Scientist: Which surface of the target does this nanobody cover?

Colleague: A largely helical face of acyl carrier protein from Gammaproteobacteria, where nonpolar side chains lie between an acidic patch and a lysine-bearing stretch. The structures and binding effects here all come from computation, not measurement.

Scientist: The target sequence is MNSYEQSYQQTLQQLKEKLIELFELEEAELVADARLYQDLDIDSIDTVDLMVELKKHIGKDLSPKLFKDARTIDDVVKIIVEI

The starting nanobody is QVQLVESGGGLVQAGGSLRLSCAASGFTLSPNVAYWYRQAPGKEREWVAAIRASDGRTRYADSVKGRFTISRDNAKNTVYLQMNSLKPEDTAVYYCNVVVLRTPFGGDEYWGQGTQVTVSA

Co-folded model of the target and the binder:
Amino acid sequence: MNSYEQSYQQTLQQLKEKLIELFELEEAELVADARLYQDLDIDSIDTVDLMVELKKHIGKDLSPKLFKDARTIDDVVKIIVEI
Amino acid sequence: QVQLVESGGGLVQAGGSLRLSCAASGFTLSPNVAYWYRQAPGKEREWVAAIRASDGRTRYADSVKGRFTISRDNAKNTVYLQMNSLKPEDTAVYYCNVVVLRTPFGGDEYWGQGTQVTVSA
Repeated sequence: MNSYEQSYQQTLQQLKEKLIELFELEEAELVADARLYQDLDIDSIDTVDLMVELKKHIGKDLSPKLFKDARTIDDVVKIIVEI
Repeated sequence: QVQLVESGGGLVQAGGSLRLSCAASGFTLSPNVAYWYRQAPGKEREWVAAIRASDGRTRYADSVKGRFTISRDNAKNTVYLQMNSLKPEDTAVYYCNVVVLRTPFGGDEYWGQGTQVTVSA
């Protein structure tokens, strides 16, 4: 597995852990193409909690401007890896 | 032109209170999320509180829960931060930030210039 794929899988796992912890979601729901609002019912105020916890855990600057086009788990992970 | 203007900062003794205001112009608060951040000298900017202006739902950093209250007045297009039981560690420049959402996760960010809060022992 190359460096990018390792970073992607690590970031995906970190995101999934926080989604389960914060929103009591099931692992089976957390597929890469899941839409956080439409499929998982995570709205704009819920994402405040998520981004705060991800910043603490990952340590990257998760500015909202980076996520203006993000809708799925895959979108969020790809954006975080590229920071 | 989008503009955010903070006011209400100042010098206060520990245990005291201050109310910050953030007046927005050039866009409407109500569909968006507004934030307060703060930055102490030599430290990274940290998140304090958030409010979704449409329904008034709020979130708070652990360090301020029970002491600070974020609110808004949609008619005045203004966000507030009521700060009670102030401590010296609350000393910082406080910034208003609004994200004009394009998705539930993000959008275009706007920042005020900040207002100084100084809490003396």

Numbering runs sequentially along each chain, without an antibody scheme. Each variant is compared with the template, the best design so far. What does E109P in CDR3 do?

Colleague: It is predicted to weaken binding. Glutamate hydrogen-bonds to target S63 and rests against P64. Proline only touches target K65, and its side chain cannot hydrogen-bond, which may explain the loss.

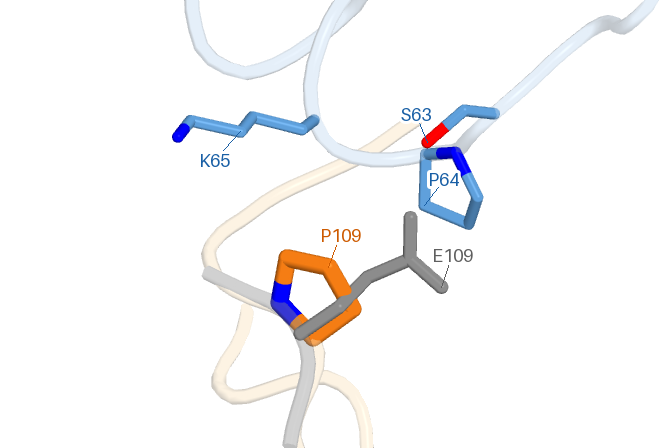
E109P beside target S63, P64 and K65, with the old side chain gray, the new one orange and target residues blue. Here and below, any dashes link polar atoms that lie close in one sampled model; the text goes by what most predictions agree on, which may be fewer bonds.

Scientist: And D108E next door?

Colleague: Predicted binding is about the same, so aspartate stays. The longer glutamate gives up a salt bridge and only grazes target K68, while binder V33 gains contact with target S44. That bridge seems dispensable.

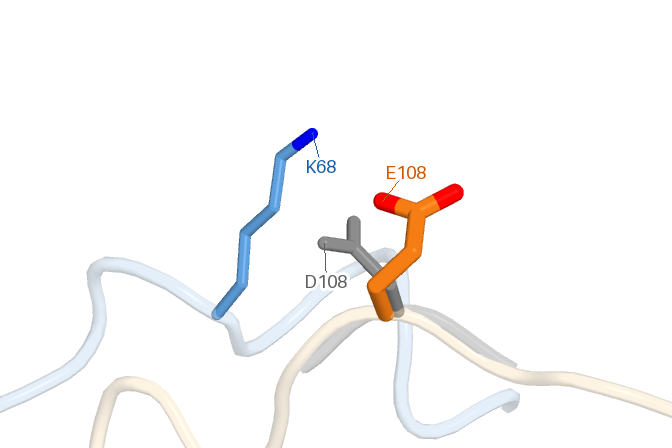
D108E with target K68.

Scientist: What about R59Y in CDR2?

Colleague: A large predicted loss. Arginine lies along target I45 and V48 and forms salt bridges with D46 and D49. With tyrosine, which lacks the charge, the binder cannot be placed reliably.

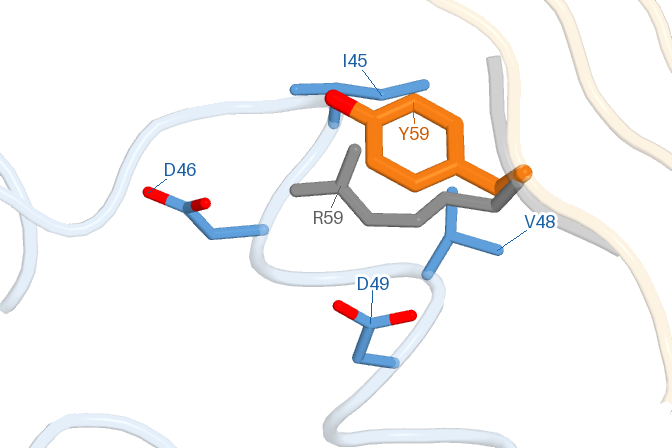
R59Y laid onto the template's pose, near target I45, D46, V48 and D49.

Scientist: How does R52K in the same loop fare?

Colleague: It is favored by the calculation and becomes the template. Lysine keeps the hydrogen bond to target S44 and the contact with I45, but loses the salt bridge to D43. Binder V33 and L101 now touch target S44, so the slimmer side chain may let neighbors settle closer.

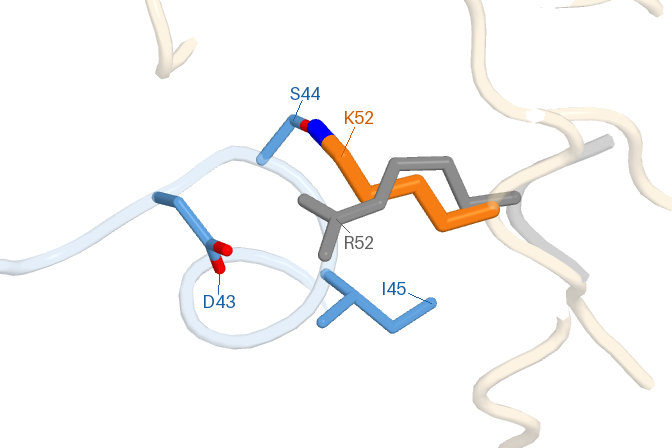
R52K among target D43, S44 and I45.

Scientist: What happens with T103A in CDR3?

Colleague: Predicted binding is weaker. Threonine hydrogen-bonds to the backbone of target F67 and A70 and nestles against the K68 to R71 loop. Alanine makes no lasting contact, and the binder shifts, its Y35 moving from target V48 to P64. The hydroxyl probably anchors CDR3.

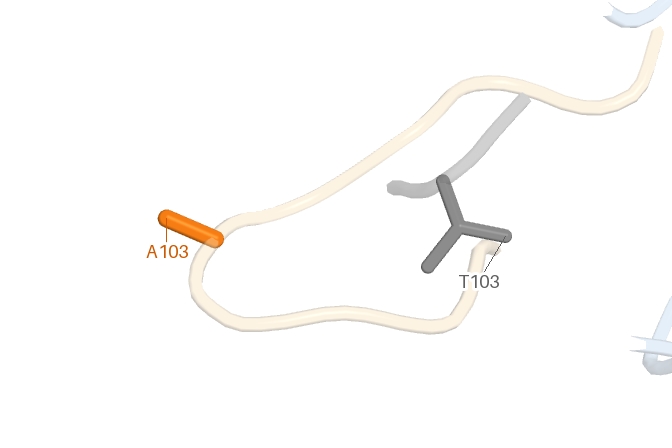
T103A with the old binder laid onto the new pose and no target residue close enough to draw.

Scientist: And R59E?

Colleague: The calculation strongly disfavors it and gives no dependable pose. Glutamate would put negative charge where arginine pairs with target D46 and D49, so repulsion is likely.

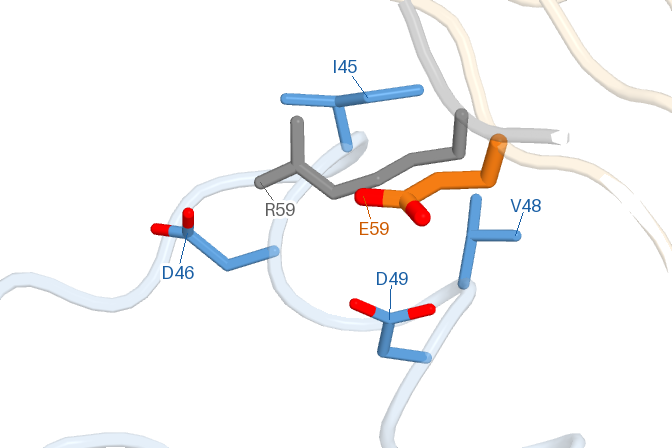
R59E near target I45, D46, V48 and D49.

Scientist: What does P104A in CDR3 give?

Colleague: It is expected to be a much weaker binder, with no reliable placement. Proline sits against target Y37 and D43, and its backbone hydrogen-bonds to T47. Alanine may be too small to fill that space.

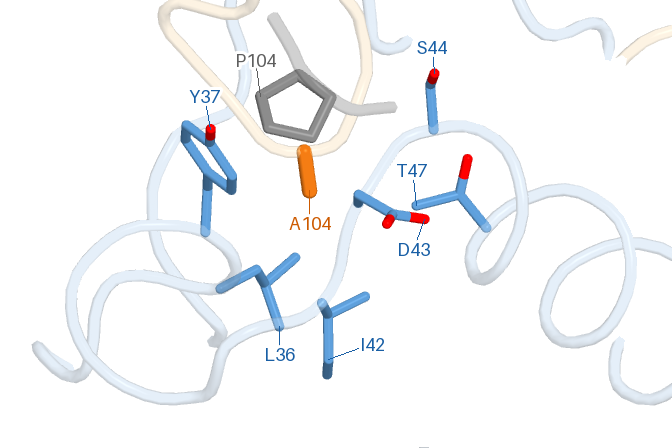
P104A near target L36, Y37, D43 and T47.

Scientist: How about G106D, further along?

Colleague: Another large predicted loss, and the pose is uncertain. Glycine just brushes target P64, F67 and K68. A side chain could crowd them or hinder a turn that glycine allows.

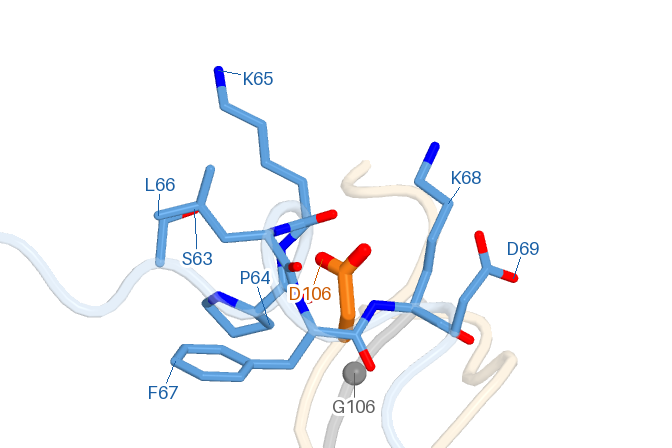
G106D laid onto the template's pose, near target P64, F67 and K68.

Scientist: What about T103F?

Colleague: It is predicted to weaken binding greatly. Phenylalanine loses threonine's hydrogen bonds and finds no stable contact, and the binder shifts much as with alanine. Bulk apparently cannot replace a small polar anchor.

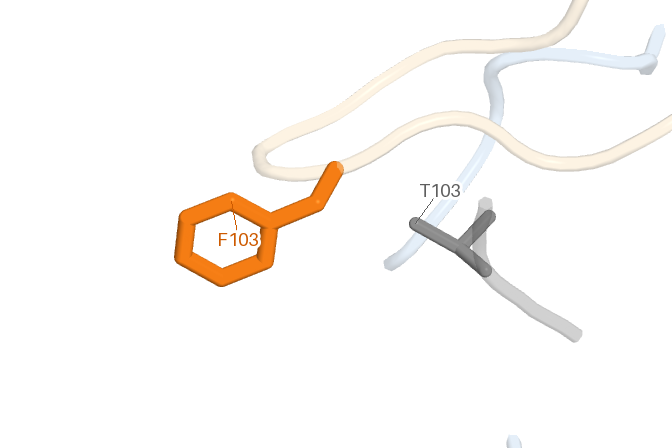
T103F with the old binder laid onto the new pose and no target residue within drawing range.

Scientist: And R57N in CDR2?

Colleague: The prediction is essentially unchanged, so arginine stays. Asparagine still touches target I45 but loses the salt bridge to D43. Binder K52 takes up that bridge and releases target S44, perhaps compensating.

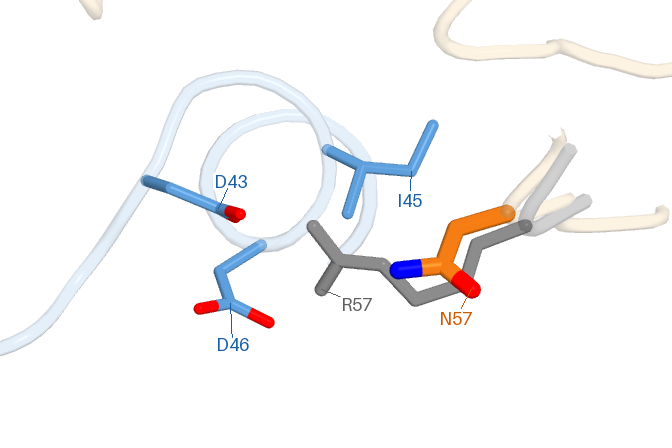
R57N beside target D43, I45 and D46.

Scientist: How does F105I in CDR3 do?

Colleague: A predicted gain, and it joins the template. Both side chains touch target L36, T47 and F67, but isoleucine trades L50, M51 and V76 for A70. Binder K52 and R57 gain salt bridges to target D43 and D46 respectively, and the backbone of binder P104 bonds to that of target S44, although binder Y35 and A50 leave target V48. A compact hydrophobic group may seat the loop better.

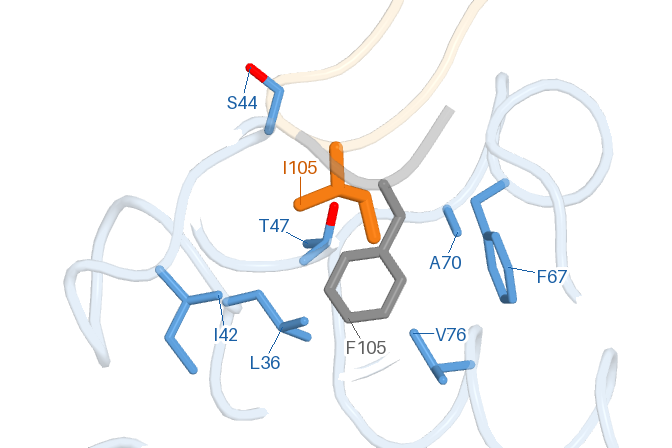
F105I among target L36, T47, F67, A70 and V76.

Scientist: What does K52Q do?

Colleague: Predicted binding hardly moves, and lysine stays. Glutamine keeps contact with target I45 but loses both the D43 salt bridge and the S44 hydrogen bond. Charge seems optional here.

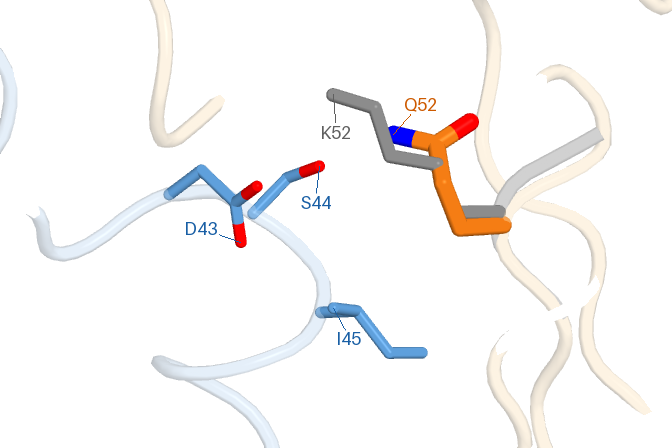
K52Q with target D43, S44 and I45.

Scientist: And R59F?

Colleague: Predicted binding is far weaker, with no trustworthy pose. Phenylalanine might cover target I45 and V48, but cannot pair with D46 and D49. Like tyrosine and glutamate, it lacks the positive charge this site seems to need.

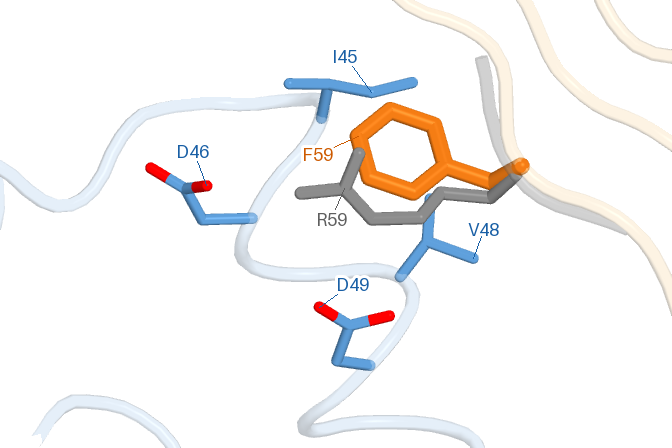
R59F laid onto the template's pose, near target I45, D46, V48 and D49.

Scientist: What about P104Y?

Colleague: The calculation disfavors it. Tyrosine keeps proline's contact with target Y37 and the backbone bond to S44, and also reaches Q38. Binder R102 even stops crowding the like-charged target K68. These contacts don't explain the loss.

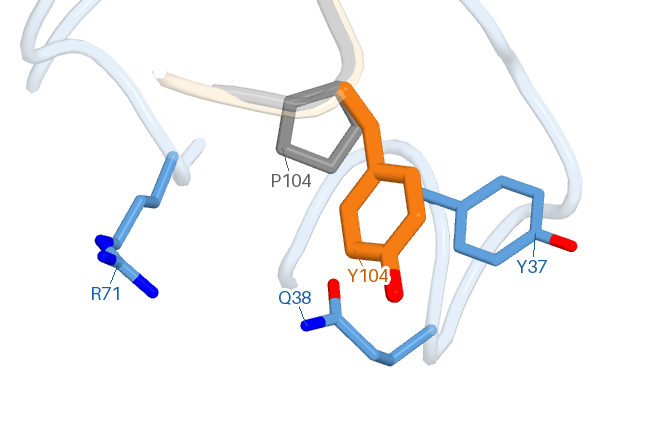
P104Y beside target Y37, Q38 and R71.

Scientist: And P104V?

Colleague: It is expected to be a stronger binder and becomes the template. Valine touches target L36 and D43 as well as Y37, and its backbone bond moves from S44 to T47. Binder Y35 and A50 regain target V48 and binder I105 reaches target M51, though binder R57 loses its bridge to target D46. Valine may fill a space that alanine underfills and tyrosine fits poorly.

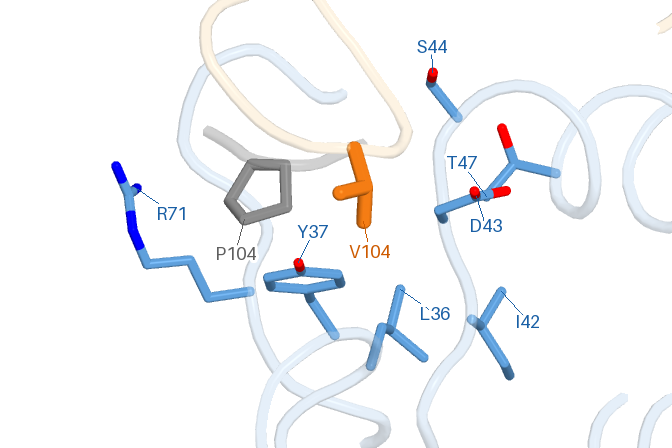
P104V among target L36, Y37, D43 and T47.

Scientist: How does V33F in CDR1 fare?

Colleague: A large predicted loss. Valine touches only target S44, while phenylalanine spreads onto I45 and V48 too. But binder Y35, K52 and L101 lose contact with target V48, I45 and S44 respectively, suggesting the ring displaces its neighbors.

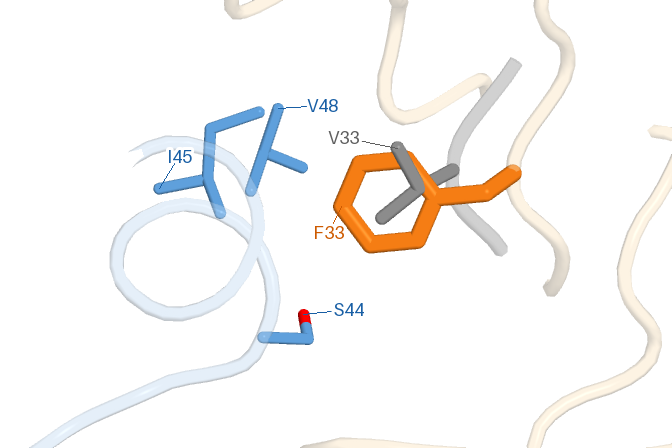
V33F against target S44, I45 and V48.

Scientist: What happens with G106T?

Colleague: It is strongly disfavored by the calculation. Glycine's light touch on target P64, F67 and K68 gives way to no persistent contact, and the binder shifts, its Y35 and A50 leaving target V48. Even an uncharged side chain seems hard to accommodate.

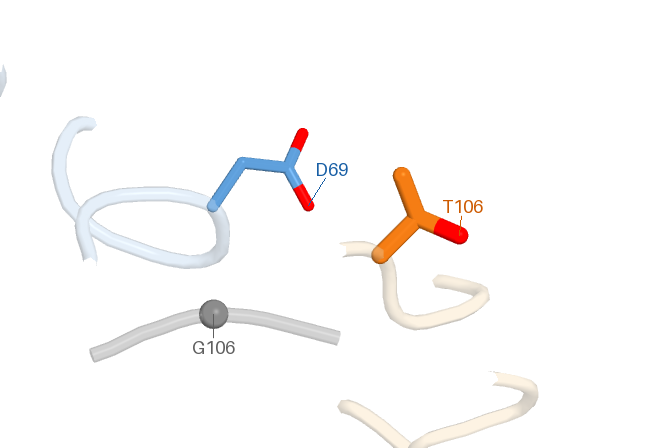
G106T with the old binder laid onto the new pose, near target D69.

Scientist: And E109R?

Colleague: Predicted binding is much weaker, and no convincing pose emerges. Glutamate's hydrogen bond to target S63 is probably lost, as with proline, and arginine may also be repelled by nearby target K65.

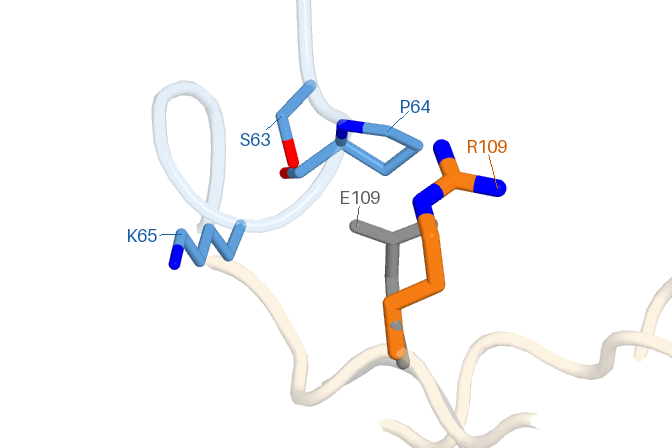
E109R laid onto the template's pose, near target S63, P64 and K65.

Scientist: What about G106D on the present template?

Colleague: Again a large predicted loss. Where glycine skims the target, aspartate holds no contact, and the binder slips much as with threonine. That points to a need for glycine's small size or flexibility.

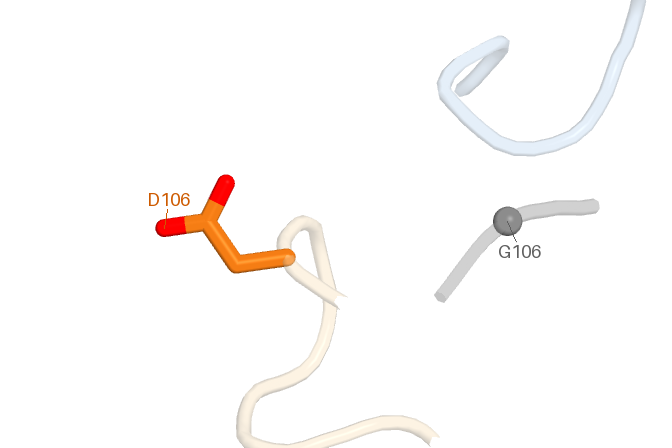
G106D with the old binder laid onto the new pose and no target residue near enough to show.

Scientist: Which design is best overall?

Colleague: The one carrying R52K+F105I+P104V. Its predicted binding is far stronger than the start's, and its interface is modelled with confidence.

Its sequence is QVQLVESGGGLVQAGGSLRLSCAASGFTLSPNVAYWYRQAPGKEREWVAAIKASDGRTRYADSVKGRFTISRDNAKNTVYLQMNSLKPEDTAVYYCNVVVLRTVIGGDEYWGQGTQVTVSA

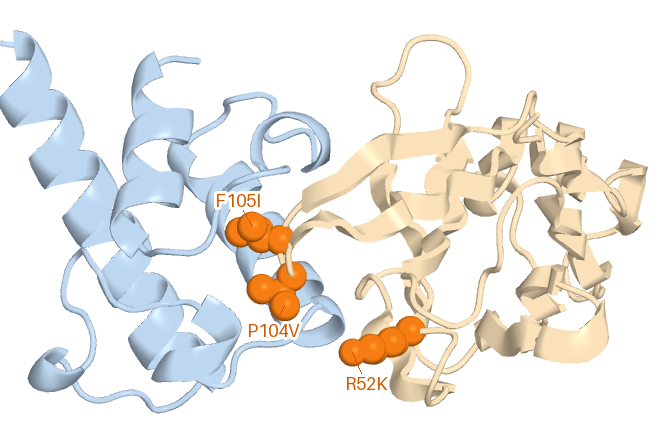
The final complex, target pale blue and binder pale orange, with R52K, P104V and F105I as orange spheres.

Scientist: So what does this target want from a binder?

Colleague: The predictions favor arginine at binder position 59, facing target D46 and D49, and threonine at 103, bonding to the backbone of target F67 and A70. They favor compact, branched hydrophobic residues at the CDR3 tip: V104 against target L36 and Y37, and I105 against target L36, M51 and F67. Binder 106 is best left as glycine, and 109 as glutamate beside target S63. Lysine or glutamine suits binder 52, and individual salt bridges from 52, 57 and 108 appear negotiable. The predictions argue against removing the positive charge at binder 59, against alanine at 103 or 104, and against aromatic rings at 33, 103 or 104, even where a ring touches more of the target.